Client: Which surface of the target, a shikimate kinase from Actinomycetaceae, does this 64-residue minibinder cover?
Target sequence: MSSAITPQLVLVGTAGSGKTTIAREIAARCGLSLTEDIEILQSEYSRSLDELIADEDFPFDRALEEAGERLLNGMCDIAVLSPSQVRHQRIIDRLIALKEQGSAVVLLQLPIDQAARRVGLNAPRSVGLGAPRSLFAMMTRELDRTYLEFASFSCDTGLKTPSEVAENIIVACKMATV
Starting binder: QSKLDQLLDLYMKYLRKDVKIYLKMEEAVKDKDPKKYEELKKEREEGYKNSIAEFKRIFNAGTR

Computed backbone of the complex, before any changes:
């Protein structure tokens, strides 16, 4: 009897890509469990993400790495991973190992023009009108380039609904629906 | 330190400052203090402008 590998699907994507919504749709259609590294982080410290970010004494990057490690070594079926995790070699190594064991690592891409407009249109918040287009483009390009070195495949999300992207992933990964 | 690491560090620095202001703005709304709210909004806009200049400098240094 062989063990199932968990997570069987890892979704990663930049802000505005819809990764949480897409993951929820896949989980619902396939009857699978879903966890995110930021959920593990907030639960471990019993604080909201905003509170953790605002606390200059909190080692946010290290704590997020630890949450990502727990997520990727845990028992959830679908993992949603913060894109900045790729800066940590330990996380990269685990993603590659998961892929070699049969899991899918999927990069959700959003064209830079649409990402900048979505963030600006939805919120005069931290990044809405605030993120310079050139920084957002630089960050997105470097993140995507790094993930594309080892992702199983990527999905363009910019002109598709979350349901359409979820269906494409389900088909590409040959996932059983309920 | 890679360009991606530098960009992520700078983004986190900006985000941390901006989230602190945002949380104070939420308090100003709860306190029904429109003068404090507008003061914080201006501070937020200044923080954004300062961050743009710093991001551009790092980006241009890495390309030249």
């Amino acid at each position: 009897m062989s063990s199932a590998i968990t997570p069987q699907l890892v979704l990663v994507g930049t802000a505005g890509s819809g990764k949480t919504t897409i993951a929820r749709e896949i989980a619902a259609r396939c009857g699978l469990s879903l966890t995110e590294d930021i959920e593990i982080l907030q639960s471990e410290y019993s604080r909201s993400l905003d509170e953790l970010i605002a606390d200059e004494d909190f080692p946010f990057d290290r704590a997020l790495e630890e949450a990502g490690e727990r997520l990727l070594n845990g028992m959830c079926d679908i993992a949603v991973l913060s894109p900045s995790q790729v800066r940590h070699q330990r996380i990269i190594d685990r993603l590659i190992a998961l892929k070699e064991q049969g899991s899918a690592v999927v990069l959700l891409q959003l064209p830079i023009d649409q990402a900048a407009r979505r963030v600006g249109l939805n919120a005069p918040r931290s990044v809405g009108l605030g993120a310079p287009r050139s920084l957002f483009a630089m960050m997105t390009r470097e993140l995507d380039r790094t993930y594309l070195e080892f992702a199983s495949f990527s999905c363009d999300t910019g002109l598709k609904t979350p349901s359409e992207v979820a269906e494409n992933i389900i088909v590409a990964c040959k996932m059983a629906t309920v | 330190q890679s360009k991606l690491d530098q960009l992520l560090d700078l983004y986190m620095k900006y985000l941390r400052k901006d989230v602190k202001i945002y949380l104070k703005m939420e308090e100003a709304v709860k306190d029904k203090d429109p003068k404090k709210y507008e003061e914080l909004k201006k501070e937020r806009e200044e923080g954004y402008k300062n961050s743009i200049a710093e991001f551009k400098r790092i980006f241009n240094a890495g390309t030249r």

Consultant: It covers several helices and neighbouring loops. The binder's first helix runs from the target's Glu142 and Leu143, past Arg87 and Phe60, to Ile53 and Glu56. Its second helix meets the target's Arg125, Pro132, Leu135 and Met138. All structures and binding outcomes here are computer predictions, not measurements.

Client: In the first round, does Val19Thr weaken or strengthen the binder's grip?

Consultant: It strengthens the predicted grip. On the first helix, valine and threonine both rest against the target's Asp50 and Ile53, so those contacts don't explain the gain. Threonine keeps valine's branched shape but swaps a methyl for a hydroxyl, which may suit this partly polar patch. This variant becomes the working design.

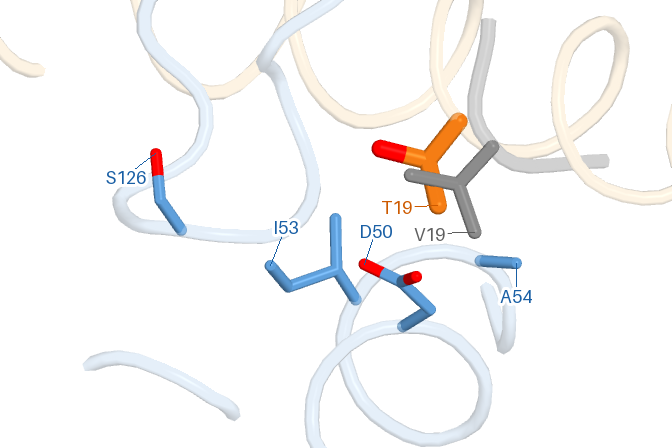
Val19Thr, with the old side chain gray, the new one orange, and the target's Asp50, Ile53, Ala54 and Ser126 blue. Throughout, dashed lines are the polar contacts of just the one model drawn; a bond that most other predictions lack is treated as absent in the text.

Client: Is it a worse binder after Asn50Lys than the working design is?

Consultant: No, it is predicted to bind about the same. The binder's position 50, on the second helix, makes no lasting contact with the target as either residue, so the added charge presumably has no partner. Asparagine stays.

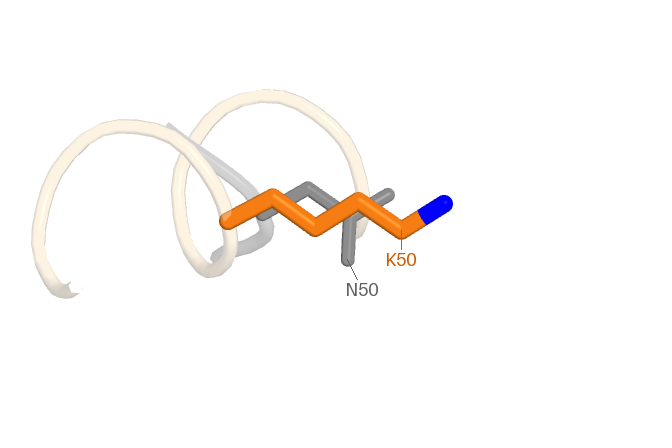
The binder's Asn50Lys replacement, with no target residue close enough to be drawn.

Client: How would you classify Leu8Phe: affinity-enhancing, affinity-reducing or neutral?

Consultant: Affinity-reducing, as modelled. Leu8, on the first helix, nestles among the target's Ser84, Arg87, Met139 and Leu143. Phenylalanine keeps Ser84 and Arg87 and reaches Asp61, but gives up the nonpolar Met139 and Leu143. Although the binder's Leu4 now touches Arg87, that arginine loses its salt bridge to the binder's Asp9 and its hydrogen bond to the Asp5 backbone. The ring seems too bulky for the site, and leucine stays.

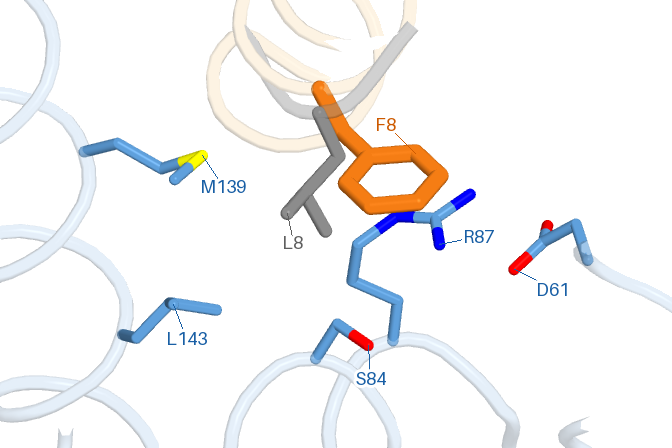
Leu8Phe among the target's Asp61, Ser84, Arg87, Met139 and Leu143.

Client: Does Asp9Gln sacrifice binding strength?

Consultant: Yes, predicted strength is sacrificed. Asp9, on the first helix, forms a salt bridge with the target's Arg87, whereas the longer, uncharged glutamine only grazes it. The binder also loses the Asp5 backbone hydrogen bond to Arg87 and the contact of its Tyr22 with the target's Arg125. A poorer polar match for Arg87 is a likely cause, and aspartate is retained.

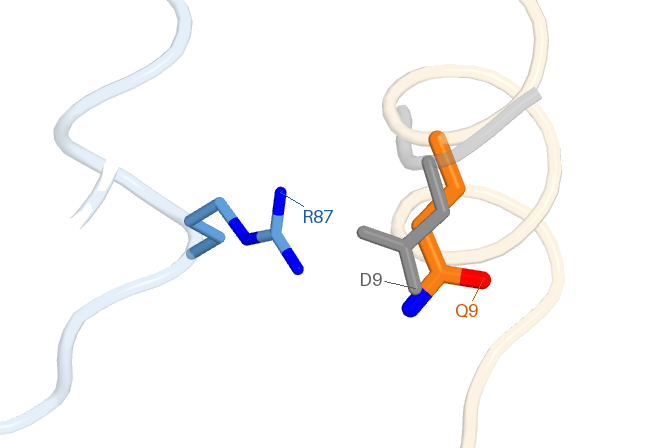
Asp9Gln beside the target's Arg87.

Client: Does Leu7Glu loosen or tighten the grip?

Consultant: Neither, the computed grip is essentially unchanged. Both side chains extend from the first helix to lie against the target's Glu142, though with glutamate the binder's Leu8 loses touch with the target's Met139. Neighbouring acids can repel, but perhaps solvent screens them here. The working design keeps leucine.

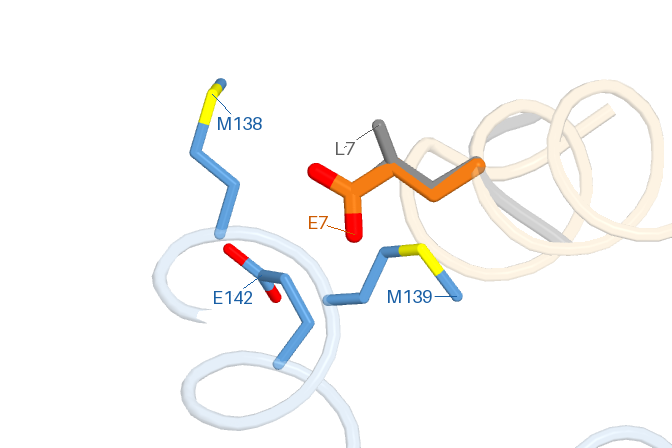
Leu7Glu with the target's Met138, Met139 and Glu142.

Client: Does Arg16Ser make a worse binder than the working design?

Consultant: No, expected binding is about the same. Arg16, on the first helix, hydrogen-bonds to the backbone of the target's Ile53 and leans on Ile53, Ala54 and Glu56. Serine keeps only the hydrogen bond, which suggests that the long side chain's other contacts add little. Arginine remains.

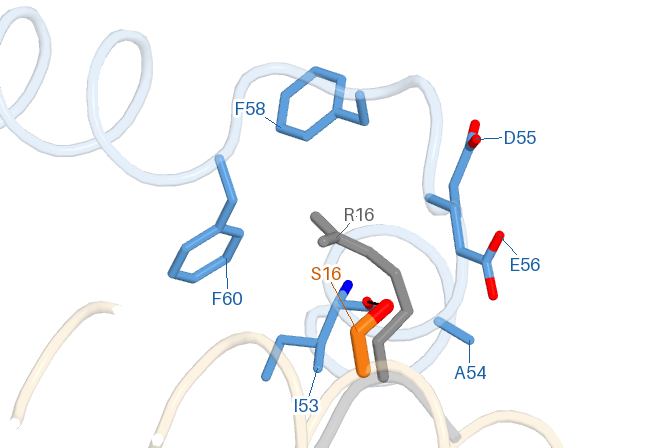
Arg16Ser with nearby target residues, including Ile53, Ala54 and Glu56.

Client: Is Glu26Val affinity-enhancing, affinity-reducing or neutral?

Consultant: Neutral, in the prediction. Glu26, late in the first helix, only brushes the target's Arg125, and valine has no persistent contact, so there is probably little to lose. The binder's Tyr48 gains a hydrogen bond to the backbone of the target's Ala131, without evident benefit. The replacement is set aside.

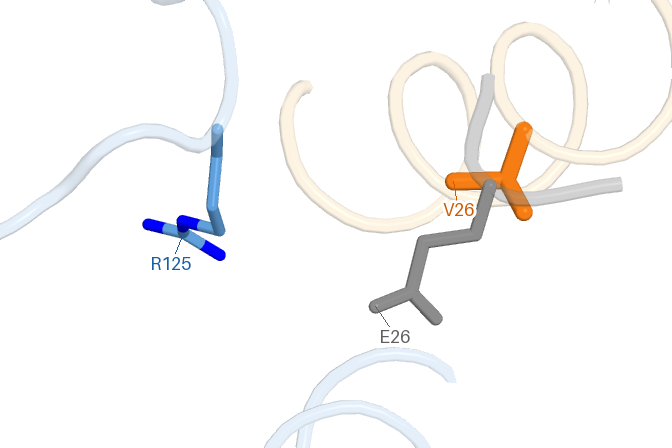
Glu26Val and the target's Arg125.

Client: Does Leu4Ser cost any binding strength?

Consultant: Yes, computed strength falls. Near the start of the first helix, Leu4 sits against the target's Glu142 and Leu143, which the small, polar serine scarcely reaches. The Asp5 backbone hydrogen bond to the target's Arg87 also goes. The binder's Tyr11 and Tyr14 pick up the target's Leu135, and Tyr11 also its Phe136, but this apparently cannot make up for leucine's nonpolar bulk. Leu4 stays.

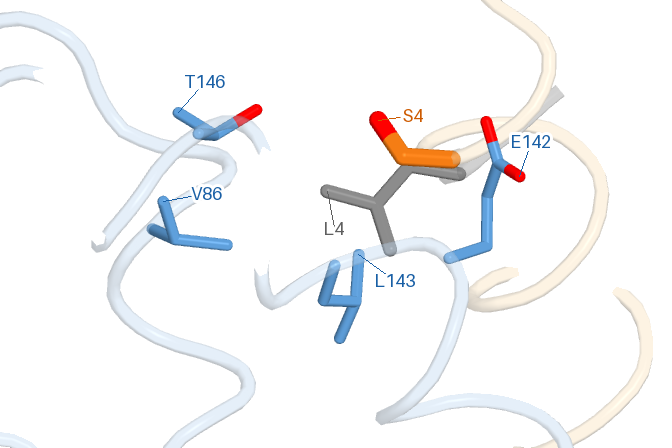
Leu4Ser with the target's Val86, Glu142, Leu143 and Thr146.

Client: Does Lys3Phe weaken or strengthen the hold on the target?

Consultant: It strengthens the modelled hold. Lys3, on the first helix, contacts only the target's Glu142, while phenylalanine also covers Met138. One helical turn along, the binder's Leu7 gains the target's Leu135, Met138 and Met139. Better burial of this hydrophobic patch probably outweighs the losses, which are the binder's Leu8 contact with the target's Leu143 and the Asp5 backbone hydrogen bond. That bond thus looks dispensable, and may not explain the earlier setbacks. The working design now carries Lys3Phe/Val19Thr.

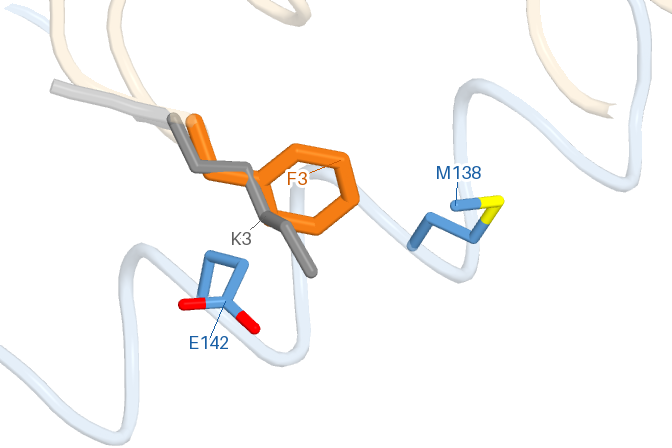
Lys3Phe beside the target's Met138 and Glu142.

Client: Is the binder worse after Arg16Lys than this new working design?

Consultant: No, it is expected to bind about equally. Lysine keeps the contact with the target's Ile53 and the hydrogen bond to its backbone, but drops Ala54 and Glu56. The binder's Thr19 picks up Ala54, while its Glu45 leaves the target's Leu121. As with serine, the position appears tolerant. Arg16 is kept.

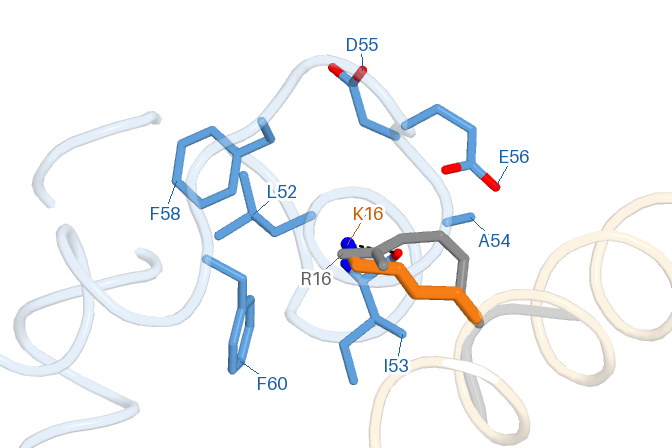
Arg16Lys with surrounding target residues, including Ile53, Ala54 and Glu56.

Client: Would you class Tyr11Phe as enhancing affinity, reducing it or neutral?

Consultant: Neutral for predicted affinity. Tyr11, on the first helix, fits against the target's Ala131, Phe136 and Met139. Phenylalanine keeps these and adds Leu135, while the binder's Arg44 and Glu45 part from the target's Leu121. Among such nonpolar neighbours, the ring presumably matters more than the hydroxyl. Tyrosine stays.

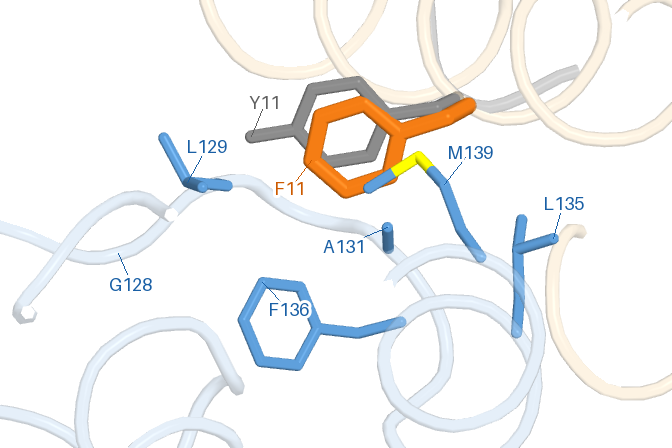
Tyr11Phe among target residues including Ala131, Leu135, Phe136 and Met139.

Client: Does Asp9Asn sacrifice binding strength?

Consultant: No, modelled strength is preserved. The salt bridge with the target's Arg87 becomes a hydrogen bond, and the binder's Arg44, Glu45 and Tyr48 lose the target's Leu121. Asparagine has aspartate's length, so a well-placed polar group may matter more than charge. That would also fit glutamine's decline, although that round uses an earlier working design. Asp9 remains.

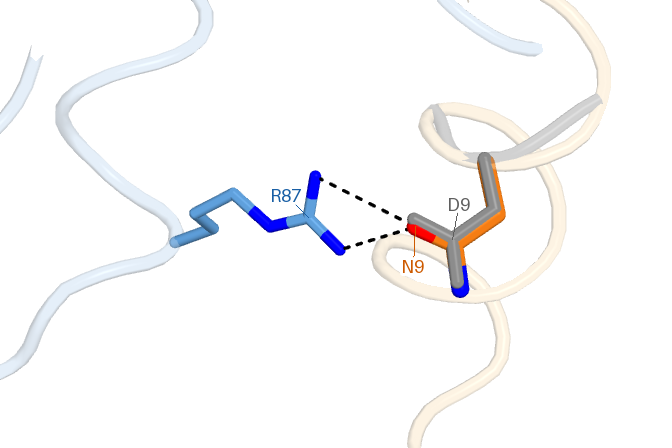
Asp9Asn next to the target's Arg87.

Client: Is the grip weaker or stronger with Met12Leu?

Consultant: Neither, the predicted grip is essentially unchanged. Both residues reach from the first helix to the target's Phe60, and either seems to give that ring an adequate hydrophobic partner. The binder's Arg16 gains hydrogen bonds to the backbone of the target's Asp55 and Phe58, while Thr19 loses one that it makes to the target's Arg125 in the working design. Methionine is retained.

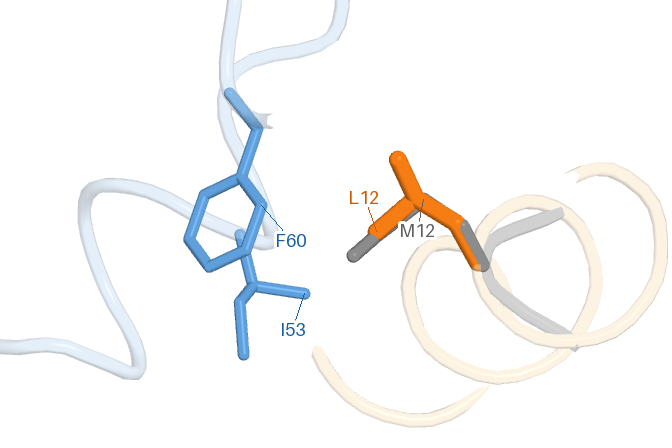
Met12Leu with the target's Ile53 and Phe60.

Client: Does Phe3Met leave a worse binder than the working design?

Consultant: No, computed binding is about the same. Methionine keeps the target's Glu142 but not Met138. The binder's Leu8 regains the target's Leu143, Thr19 loses its hydrogen bond to Arg125, and the binder's Arg44 and Glu45 leave Leu121. The advantage over lysine may therefore come from nonpolar character more than from the ring's own contact with Met138. Phe3 stays.

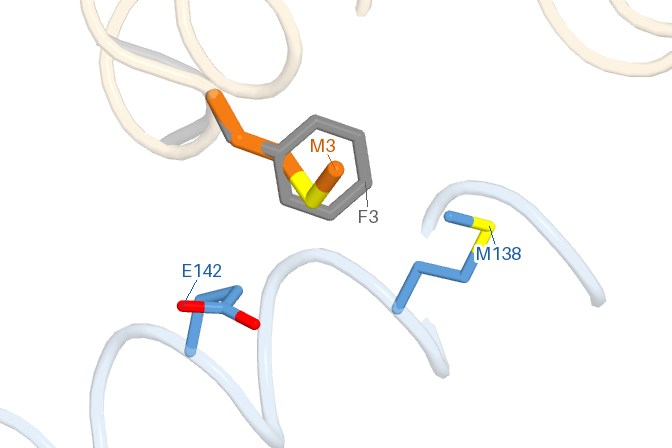
Phe3Met beside the target's Met138 and Glu142.

Client: Is the Tyr22Glu variant affinity-enhancing, affinity-reducing or neutral?

Consultant: Affinity-reducing, and the predicted loss is large. Tyr22, on the first helix, lies against the target's Arg125. Glutamate, despite its complementary charge, finds no stable contact with the target. The binder's Asp18 also loses its salt bridge to Arg125, and its Leu7 and Tyr14 lose the target's Leu135. New contacts from the binder's Leu8 and Met12, to the target's Leu143 and Ile53 respectively, do not compensate. The aromatic ring plausibly holds the arginine in place for Asp18, and Tyr22 is kept.

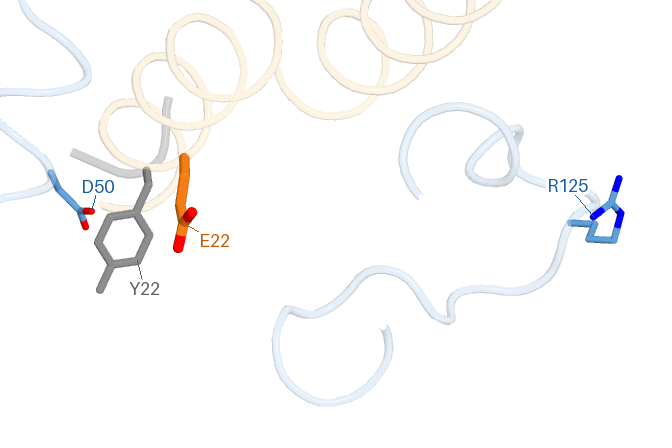
Tyr22Glu with the target's Asp50 and Arg125.

Client: Which design is best overall?

Consultant: The Lys3Phe/Val19Thr design, which is predicted to bind far better than the starting binder and has a confidently modelled interface.
Its sequence: QSFLDQLLDLYMKYLRKDTKIYLKMEEAVKDKDPKKYEELKKEREEGYKNSIAEFKRIFNAGTR

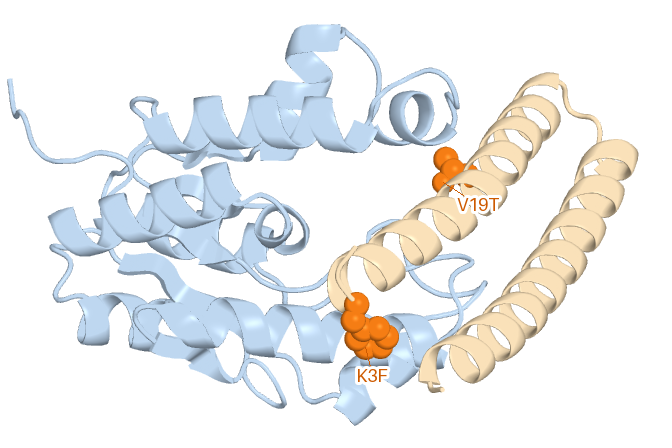
The whole final complex, with the target pale blue, the binder pale orange and the Lys3Phe/Val19Thr side chains as orange spheres.

Client: What does this target want from a binder?

Consultant: The predictions favor a first helix that presents nonpolar side chains to the target's helix from Leu135 to Leu143. That means phenylalanine or methionine at binder position 3, leucine at 4 and 8, and an aromatic ring at 11, with methionine or leucine at 12 for the target's Phe60. They also favor a short polar partner for the target's Arg87, aspartate or asparagine at 9, along with threonine over valine at 19. The target's Arg125 appears best served by the binder's Tyr22 together with Asp18.

Binder positions 7, 16, 26 and 50 tolerate the replacements tried. The predictions argue against serine at 4, phenylalanine at 8, glutamine at 9 and, most of all, trading the ring at 22 for glutamate.